The starting design was an antibody Fv directed at a WYL domain-containing protein from the Bacteria candidate phyla, and it sat across a stretch of the target's strands and the loops beside them. Every structure and every rise or fall in binding here came from computation, and none was checked by experiment.

The target sequence: MGWHTEINTMFRLGKSDPTNDQLSVGKIFSTTKSNIRIYPVDIAIFLLAENWTVLGYCTIRRSEMKGSAMTLDVEVLSLFSKDESKMFTTRMKEALTITKEFPPQI

The starting antibody: VH: EVQLQQSGAELVRAGSSVKMSCKASGYTFTSSIMNWVKQRPGQGLEWIGYINLNNGDTKYNEKFKGKTTLTVDKSSSTAYMQLRSLTSEDSAVYFCARLGRTKLRDRIEYWGQGTTLTVSS VL: DISMTQGTSSLSARLGDRVTISCRASQDVRKVVNWYQQKPDGTVSLLIYYASSLASGVPSRFSGSGSGTDYSLTISTLEQEDIATYFCQQRWGFPETFGGGTKLEIK

Here is the predicted structure of the unmutated complex.
């Protein structure tokens, strides 16, 4: 018998997180997620806007579970130009549609 | 070792323009971003904006947007800041700064030595 | 813009004293606060990032704390080399903004 877990290779900004215009490389911020997921620590993962636009890369510096919620410390590692963001968003959404991660299920 | 070398002091007339430089040397794992900061005599620090050294993308403090143009020459790893329509309010020391690391989980900032700008009337 | 207020512009203390410098943000900055040291020769270095994390090579006598709108920098045992001006900075919102600075002198 083994573990079946969801390893999240993407971090998506929530309503209380920095907006796209508030992001800068090296910014660290704390956020809370209501769904338990495994985020790799100190590994580069995609940074997504709340609207699923691919913004660049981030990493999780600390992950803490409390009850049914998670607190994450997130560091912005790199940010895409507008053209890069458009291209990656198109391809990311194609892939996520196949995995049924996009559009989000109700 | 990462170093940021800024161009020398400038004495310029009001109404003219000036262009100063910040040359990056050494290797860093983390940041393509070069920040620029203004310090007037006896006053605090003001963030001007940043430029991405890899692609030239910029972000400006709105206060400086019509005053300042940030550019980069990638072949020489040199960032430039141009200030236009100079007034006495522009007399200050200007710093460039860049985030870096010496280890995977640490953080350091590299700051240039500053460029002193004096605007004469 | 988010303003950062350092209530004390100048502070004198004796060698070995515990010194605390405070900084208040005009709104919650979610711990995205840095502290900088500017030596008398003008040299600027990062001391603390993300409210409480020590930057590379910074002596352990420096520490940072705070959350929300209230932040502080503490020097546990003041040394001669700590003569400098200390600035807080928020990076939560744009534009990034600095406090007015606190000049530390040894008496």
């Amino acid at each position: 018998m083994g573990w079946h877990t969801e390893i999240n290779t993407m971090f998506r900004l929530g309503k209380s997180d920095p907006t796209n215009d508030q992001l800068s490389v090296g910014k660290i911020f704390s956020t809370t997620k209501s769904n338990i997921r495994i985020y790799p620590v100190d590994i580069a993962i995609f940074l997504l806007a709340e609207n699923w636009t691919v913004l660049g890369y981030c990493t999780i510096r600390r992950s803490e579970m409390k009850g049914s919620a998670m607190t994450l410390d997130v560091e912005v590692l790199s940010l895409f130009s507008k053209d890069e963001s458009k291209m990656f968003t198109t391809r990311m959404k194609e892939a996520l549609t196949i995995t049924k991660e996009f559009p989000p299920q109700i | 070792e990462v170093q940021l070398q800024q161009s020398g002091a400038e004495l310029v007339r009001a109404g003219s323009s000036v262009k100063m430089s910040c040359k990056a040397s050494g290797y860093t794992f983390t940041s393509s971003i070069m920040n620029w900061v203004k310090q007037r005599p006896g006053q605090g620090l003001e963030w001007i904006g940043y430029i991405n050294l890899n692609n030239g993308d910029t972000k400006y403090n709105e206060k400086f947007k019509g005053k300042t143009t940030l550019t980069v020459d990638k072949s020489s790893s040199t960032a430039y800041m141009q200030l236009r329509s100079l007034t006495s309010e522009d007399s200050a020391v200007y710093f460039c700064a860049r985030l870096g690391r010496t280890k995977l989980r640490d953080r350091i900032e590299y700051w240039g030595q500053g460029t002193t700008l004096t605007v004469s009337s | 813009d988010i303003s950062m207020t350092q209530g004390t512009s100048s502070l004198s203390a004796r060698l070995g004293d515990r010194v605390t410098i405070s900084c208040r943000a005009s709104q919650d900055v979610r711990k995205v606060v840095n502290w900088y040291q500017q030596k008398p020769d003008g040299t600027v270095s990062l001391l603390i990032y993300y409210a409480s994390s020590l930057a590379s090579g910074v002596p352990s006598r420096f520490s940072g704390s705070g959350s929300g709108t209230d932040y502080s920098l503490t020097i546990s045992t003041l040394e001669q080399e700590d003569i400098a001006t200390y600035f807080c900075q928020q990076r939560w919102g744009f534009p990034e903004t600095f406090g007015g600075g606190t000049k530390l002198e040894i008496k």

Numbering runs sequentially along each chain, without an antibody scheme. HC and LC mark the antibody's heavy and light chains, and residues without a chain label belong to the target.

The HC CDR3 loop brought arginines to Asp42 and Glu75, while HC Ile33 rested on Val25. LC Tyr49 and LC Tyr50 covered Ile28, and the LC CDR3 loop ran from Pro18 to Lys27. Each new design was compared with the best so far, which I will call the reference.

The first design changed LC glycine 93 to lysine, in CDR3, where the glycine had only grazed Lys27. It outperformed the start in silico and became the reference. The lysine packed against Gln22, and neighbouring LC Phe94 gained a backbone hydrogen bond to that residue while leaving Asp21. The longer side chain probably helped settle the two loops together.

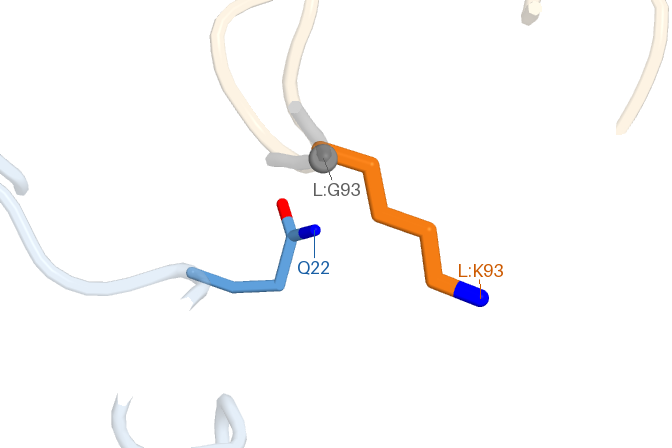
LC glycine 93 to lysine beside Gln22, with the old side chain gray, the new one orange and the target blue, as in all close-ups. Here and below, any dashes link polar atoms that lie close in one sampled model; some don't hold up in repeat predictions, and the text doesn't count them.

Next came LC phenylalanine 94 to leucine. The phenylalanine had lain across Gln22, Leu23 and Ser24, with its backbone bonded to Gln22. The predicted loss was large. Leucine merely brushed Asp21, suggesting that hydrophobicity alone could not replace a broad, flat ring.

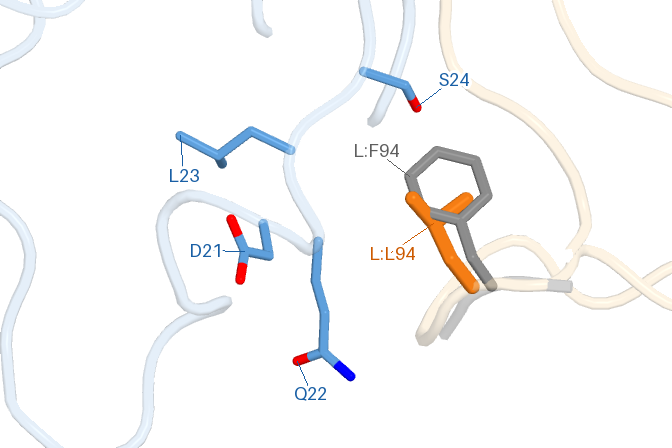
LC phenylalanine 94 to leucine, with target residues Asp21 to Ser24.

The third design combined HC lysine 59 to glutamate with LC tyrosine 49 to asparagine. The CDR2 lysine had hydrogen-bonded to the backbone of Asp21, and the framework tyrosine had rested on Ile28. This pair underperformed badly in silico, and no reliable pose emerged. An acid near Asp21 could be repelled, and asparagine offers Ile28 little nonpolar surface, but the effects could not be separated.

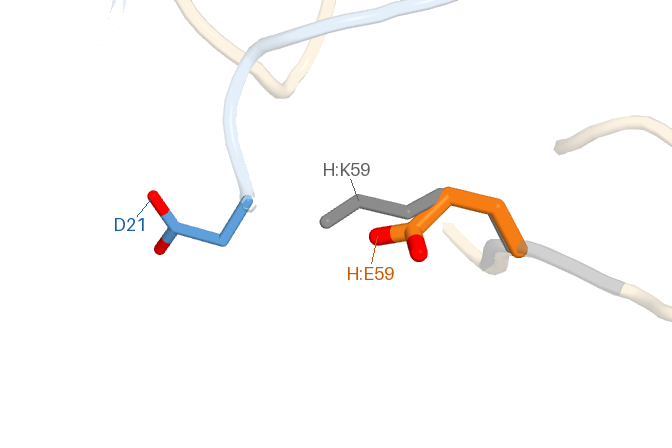
HC lysine 59 to glutamate near Asp21, with the variant laid onto the earlier design's pose.

LC phenylalanine 94 to valine returned to the ring covering Gln22 through Ser24. The result was a predicted loss. Valine made only glancing contact with Asp21 and Gln22 and, like leucine, apparently could not span this loop.

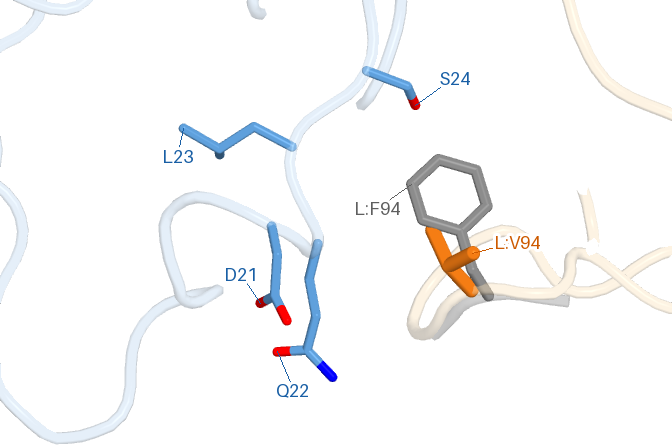
LC phenylalanine 94 to valine, with target residues Asp21 to Ser24.

Then came HC arginine 107 to asparagine, in CDR3. The arginine had hydrogen-bonded to the Gly26 backbone, leaned on Ile28 and formed a salt bridge with Glu75. The design underperformed in silico. Asparagine held no stable contact, presumably lacking both the reach and the positive charge.

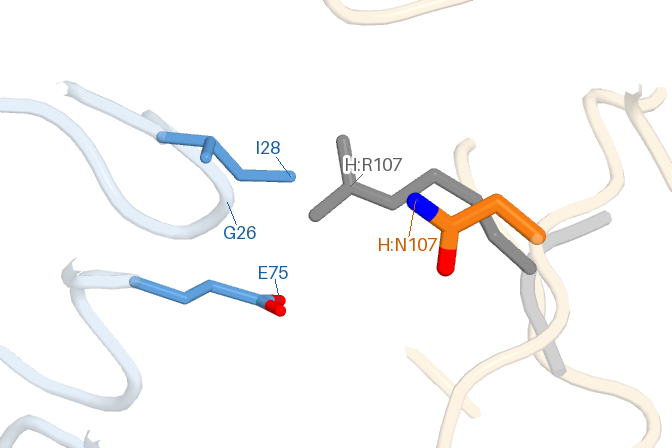
HC arginine 107 to asparagine, with Gly26, Ile28 and Glu75.

The sixth design paired LC arginine 30 to tyrosine with LC phenylalanine 94 to leucine. The CDR1 arginine had bonded to the backbones of Ser16 and Ser30, and the phenylalanine had covered Gln22 through Ser24. A large predicted loss followed, with no dependable pose. The leucine had been costly alone, so this said little about the tyrosine.

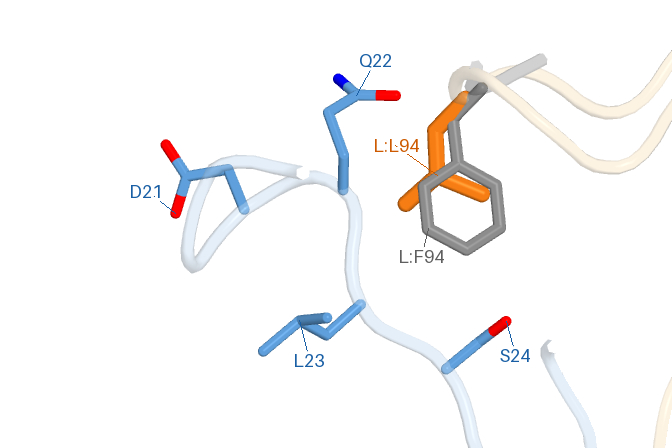
LC phenylalanine 94 to leucine, shown against Asp21, Gln22, Leu23 and Ser24.

LC valine 32 to isoleucine was tried with LC lysine 93 to glycine. The CDR1 valine had just reached Ile28, and the lysine had packed on Gln22. In silico, the design underperformed by a wide margin, and its placement was uncertain. Restoring glycine undid the earlier gain, and isoleucine may also have crowded the interface.

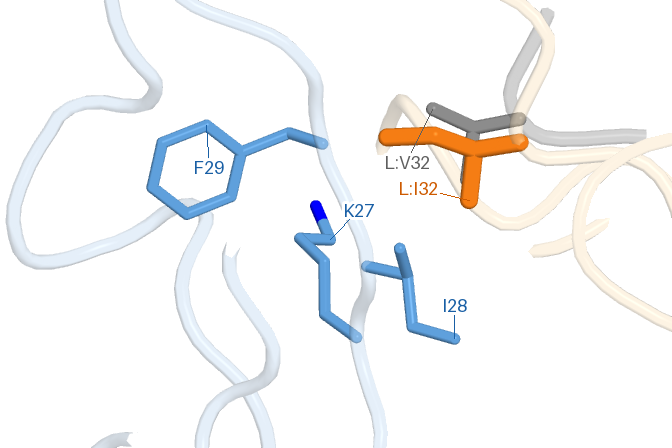
LC valine 32 to isoleucine, with Lys27, Ile28 and Phe29.

The eighth design joined HC arginine 107 to tyrosine with LC phenylalanine 94 to valine, replacing the partner of Gly26, Ile28 and Glu75 and the ring over Gln22 through Ser24. The predicted loss was severe, and the pose could not be trusted. Valine had already hurt alone, and losing the salt bridge plausibly added to the damage.

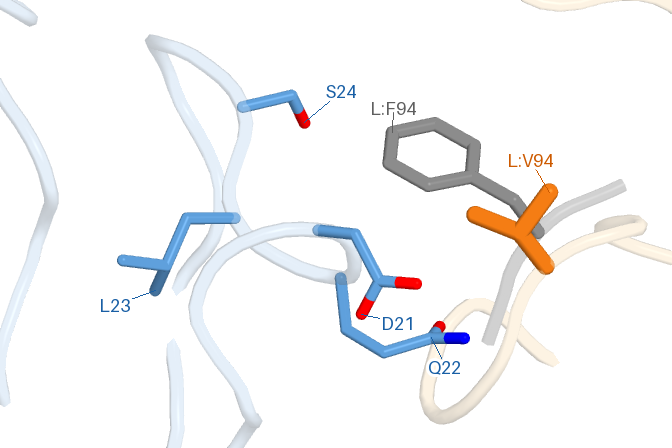
LC phenylalanine 94 to valine, shown against Asp21, Gln22, Leu23 and Ser24.

Next were HC isoleucine 33 to glycine and HC lysine 103 to serine. The CDR1 isoleucine had packed on Val25, while the CDR3 lysine had no lasting contact. Together they gave a predicted gain, and both entered the reference. Glycine hardly met Val25, and serine stayed free. However, HC Tyr50 gained a hydrogen bond to the Val25 backbone and HC Leu104 packed on Arg61, although HC Arg105 lost its packing on Asp42, as did LC Phe94 on Ser24. Removing bulk may have let neighbours settle, but neither substitution was tested alone.

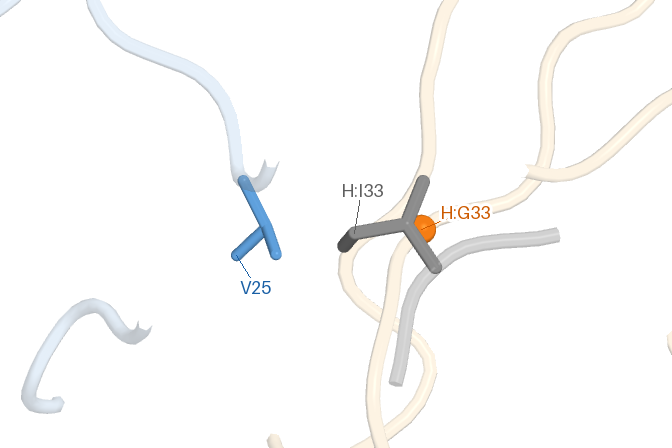
HC isoleucine 33 to glycine, beside Val25.

HC tyrosine 50 to aspartate replaced the CDR2 ring that lay on Ser24 and bonded to the Val25 backbone. The design was level with the reference in silico and was not kept. Aspartate made no persistent contact, but HC Leu104 gained a backbone hydrogen bond to Arg61, and HC Arg107 no longer sat near that like charge. These shifts may have offset the missing ring.

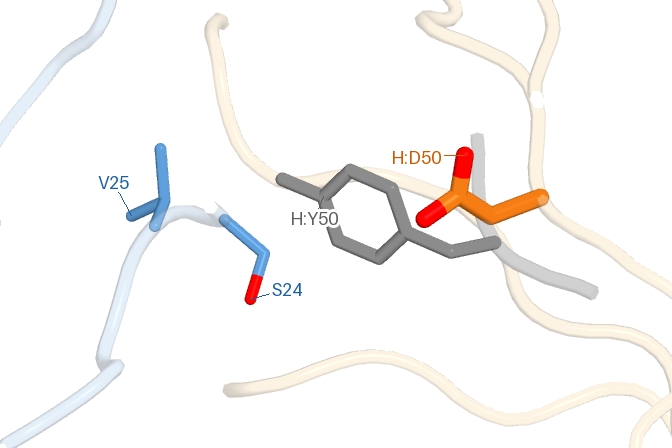
HC tyrosine 50 to aspartate, with Ser24 and Val25.

The eleventh design combined HC asparagine 55 to tyrosine with LC tryptophan 92 to threonine. The CDR2 asparagine had rested on Ser81, while the CDR3 tryptophan had packed on Pro18 and made a backbone hydrogen bond to Lys27. It underperformed heavily in silico. Tyrosine kept Ser81 and bonded to Glu84, whereas threonine kept the backbone bond but lost Pro18. The pose shifted, and HC Tyr50 lost its bond to Val25. Either the missing ring or the added bulk could have been responsible.

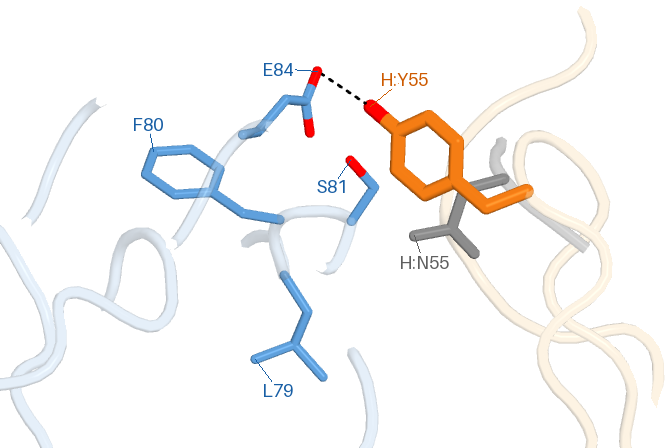
HC asparagine 55 to tyrosine, with Leu79, Phe80, Ser81 and Glu84.

HC arginine 107 to leucine came with LC tyrosine 49 to serine. Both old residues had packed on Ile28, and the arginine had also held Gly26 and Glu75. Here there was a predicted loss. Leucine only skimmed Ile28 and serine lost touch, and new packing elsewhere on Ser24, Gly26 and Phe29 evidently did not compensate. This again pointed to a long, positive side chain at HC 107.

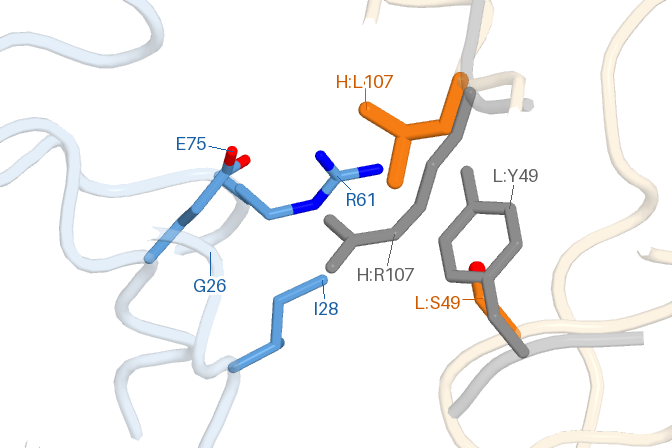
HC arginine 107 to leucine and LC tyrosine 49 to serine, with Gly26, Ile28, Arg61 and Glu75.

Then came HC asparagine 55 to valine with LC tyrosine 50 to leucine. The asparagine had touched Ser81, and the CDR2 tyrosine had covered Ile28, Phe29 and Asp73, hydrogen-bonding to the aspartate. The pair outperformed the reference in silico and replaced it. Both new residues kept the packing, without the Asp73 bond. LC Val32 reached Phe29, LC Trp92 reached Asp17, and HC Leu104 traded packing on Thr59 and Arg61 for a backbone bond to Arg61. Compact nonpolar side chains perhaps allowed a closer fit, though the credit could not be divided.

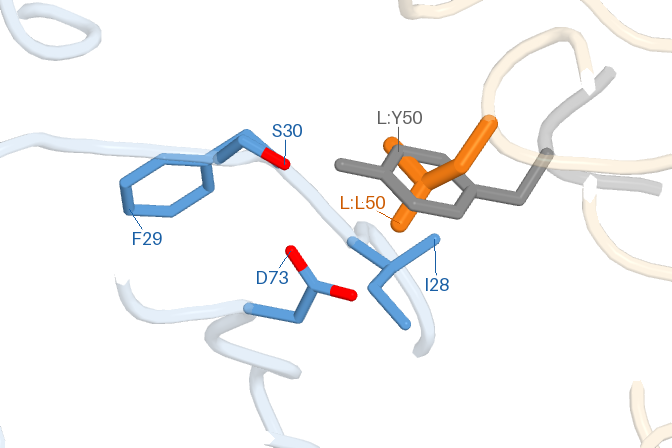
LC tyrosine 50 to leucine, with Ile28, Phe29, Ser30 and Asp73.

Another design paired HC leucine 104 to alanine with LC valine 32 to lysine. The CDR3 leucine had packed on Asp42 and bonded through its backbone to Arg61, and the valine had lain against Phe29. The outcome was a large predicted loss. Alanine made a backbone bond to Asp42, lysine still met Phe29, and HC Thr102 bonded to Arg61 and Glu75. But HC Arg101 lost its Glu75 salt bridge, and LC Arg30 its bond to Ser16. The loop rearrangement, or a charge against Phe29, may have been the cost.

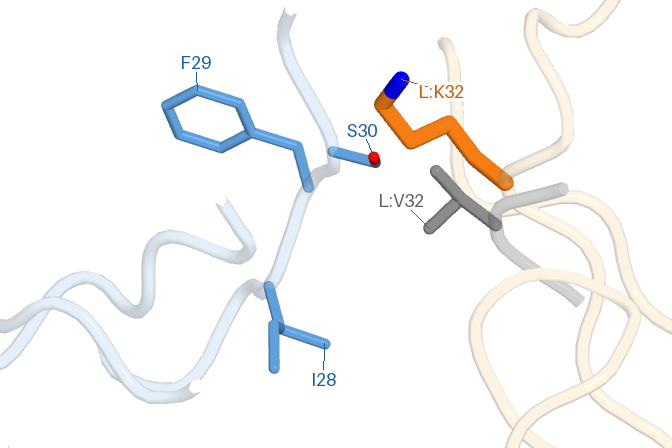
LC valine 32 to lysine, with Ile28, Phe29 and Ser30.

HC serine 32 to aspartate was combined with HC arginine 101 to lysine. The CDR1 serine had grazed Val25, and the CDR3 arginine had formed a salt bridge with Glu75, close to the like charge of Arg61. This design underperformed in silico. Aspartate stayed marginal, and lysine scarcely reached Glu75. Arginine's longer, forked side chain probably suited that bridge better, though the aspartate may have contributed to the loss.

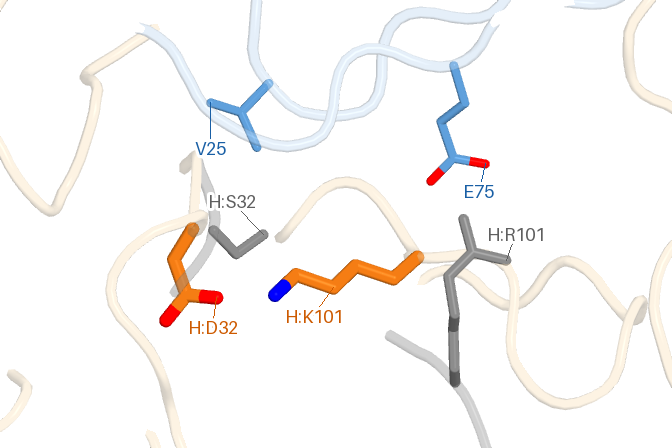
HC arginine 101 to lysine and HC serine 32 to aspartate, with Val25 and Glu75 and the old binder laid onto the new pose.

The best design overall was therefore the thirteenth, carrying HC Gly33, HC Val55, HC Ser103, LC Leu50 and LC Lys93. It far outperformed the start in silico, with a confidently modelled interface.

Its sequence: VH: EVQLQQSGAELVRAGSSVKMSCKASGYTFTSSGMNWVKQRPGQGLEWIGYINLNVGDTKYNEKFKGKTTLTVDKSSSTAYMQLRSLTSEDSAVYFCARLGRTSLRDRIEYWGQGTTLTVSS VL: DISMTQGTSSLSARLGDRVTISCRASQDVRKVVNWYQQKPDGTVSLLIYLASSLASGVPSRFSGSGSGTDYSLTISTLEQEDIATYFCQQRWKFPETFGGGTKLEIK

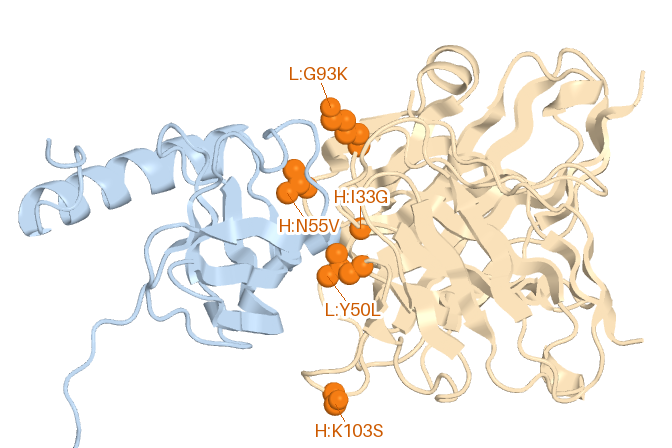
The final complex, with the target pale blue, the binder pale orange and side chains that differ from the start as orange spheres.

So what did this target want? The predictions most directly favored an aromatic ring at LC 94 across Asp21 to Ser24, lysine over glycine at LC 93 against Gln22, and arginine at HC 107 reaching Gly26, Ile28 and Glu75. Paired substitutions gave weaker support for HC Arg101 at Glu75, HC Lys59 at Asp21, HC Leu104 at Asp42, LC Trp92 on Pro18, and nonpolar cover of Ile28 and Phe29 by LC Val32, LC Tyr49 and LC Leu50. Small residues at HC 33 and HC 103 and valine at HC 55 accompanied predicted gains, while HC Tyr50 appeared replaceable. Above all, the predictions favored avoiding aliphatic replacements for LC Phe94 and any substitution that gave up a salt bridge to Glu75.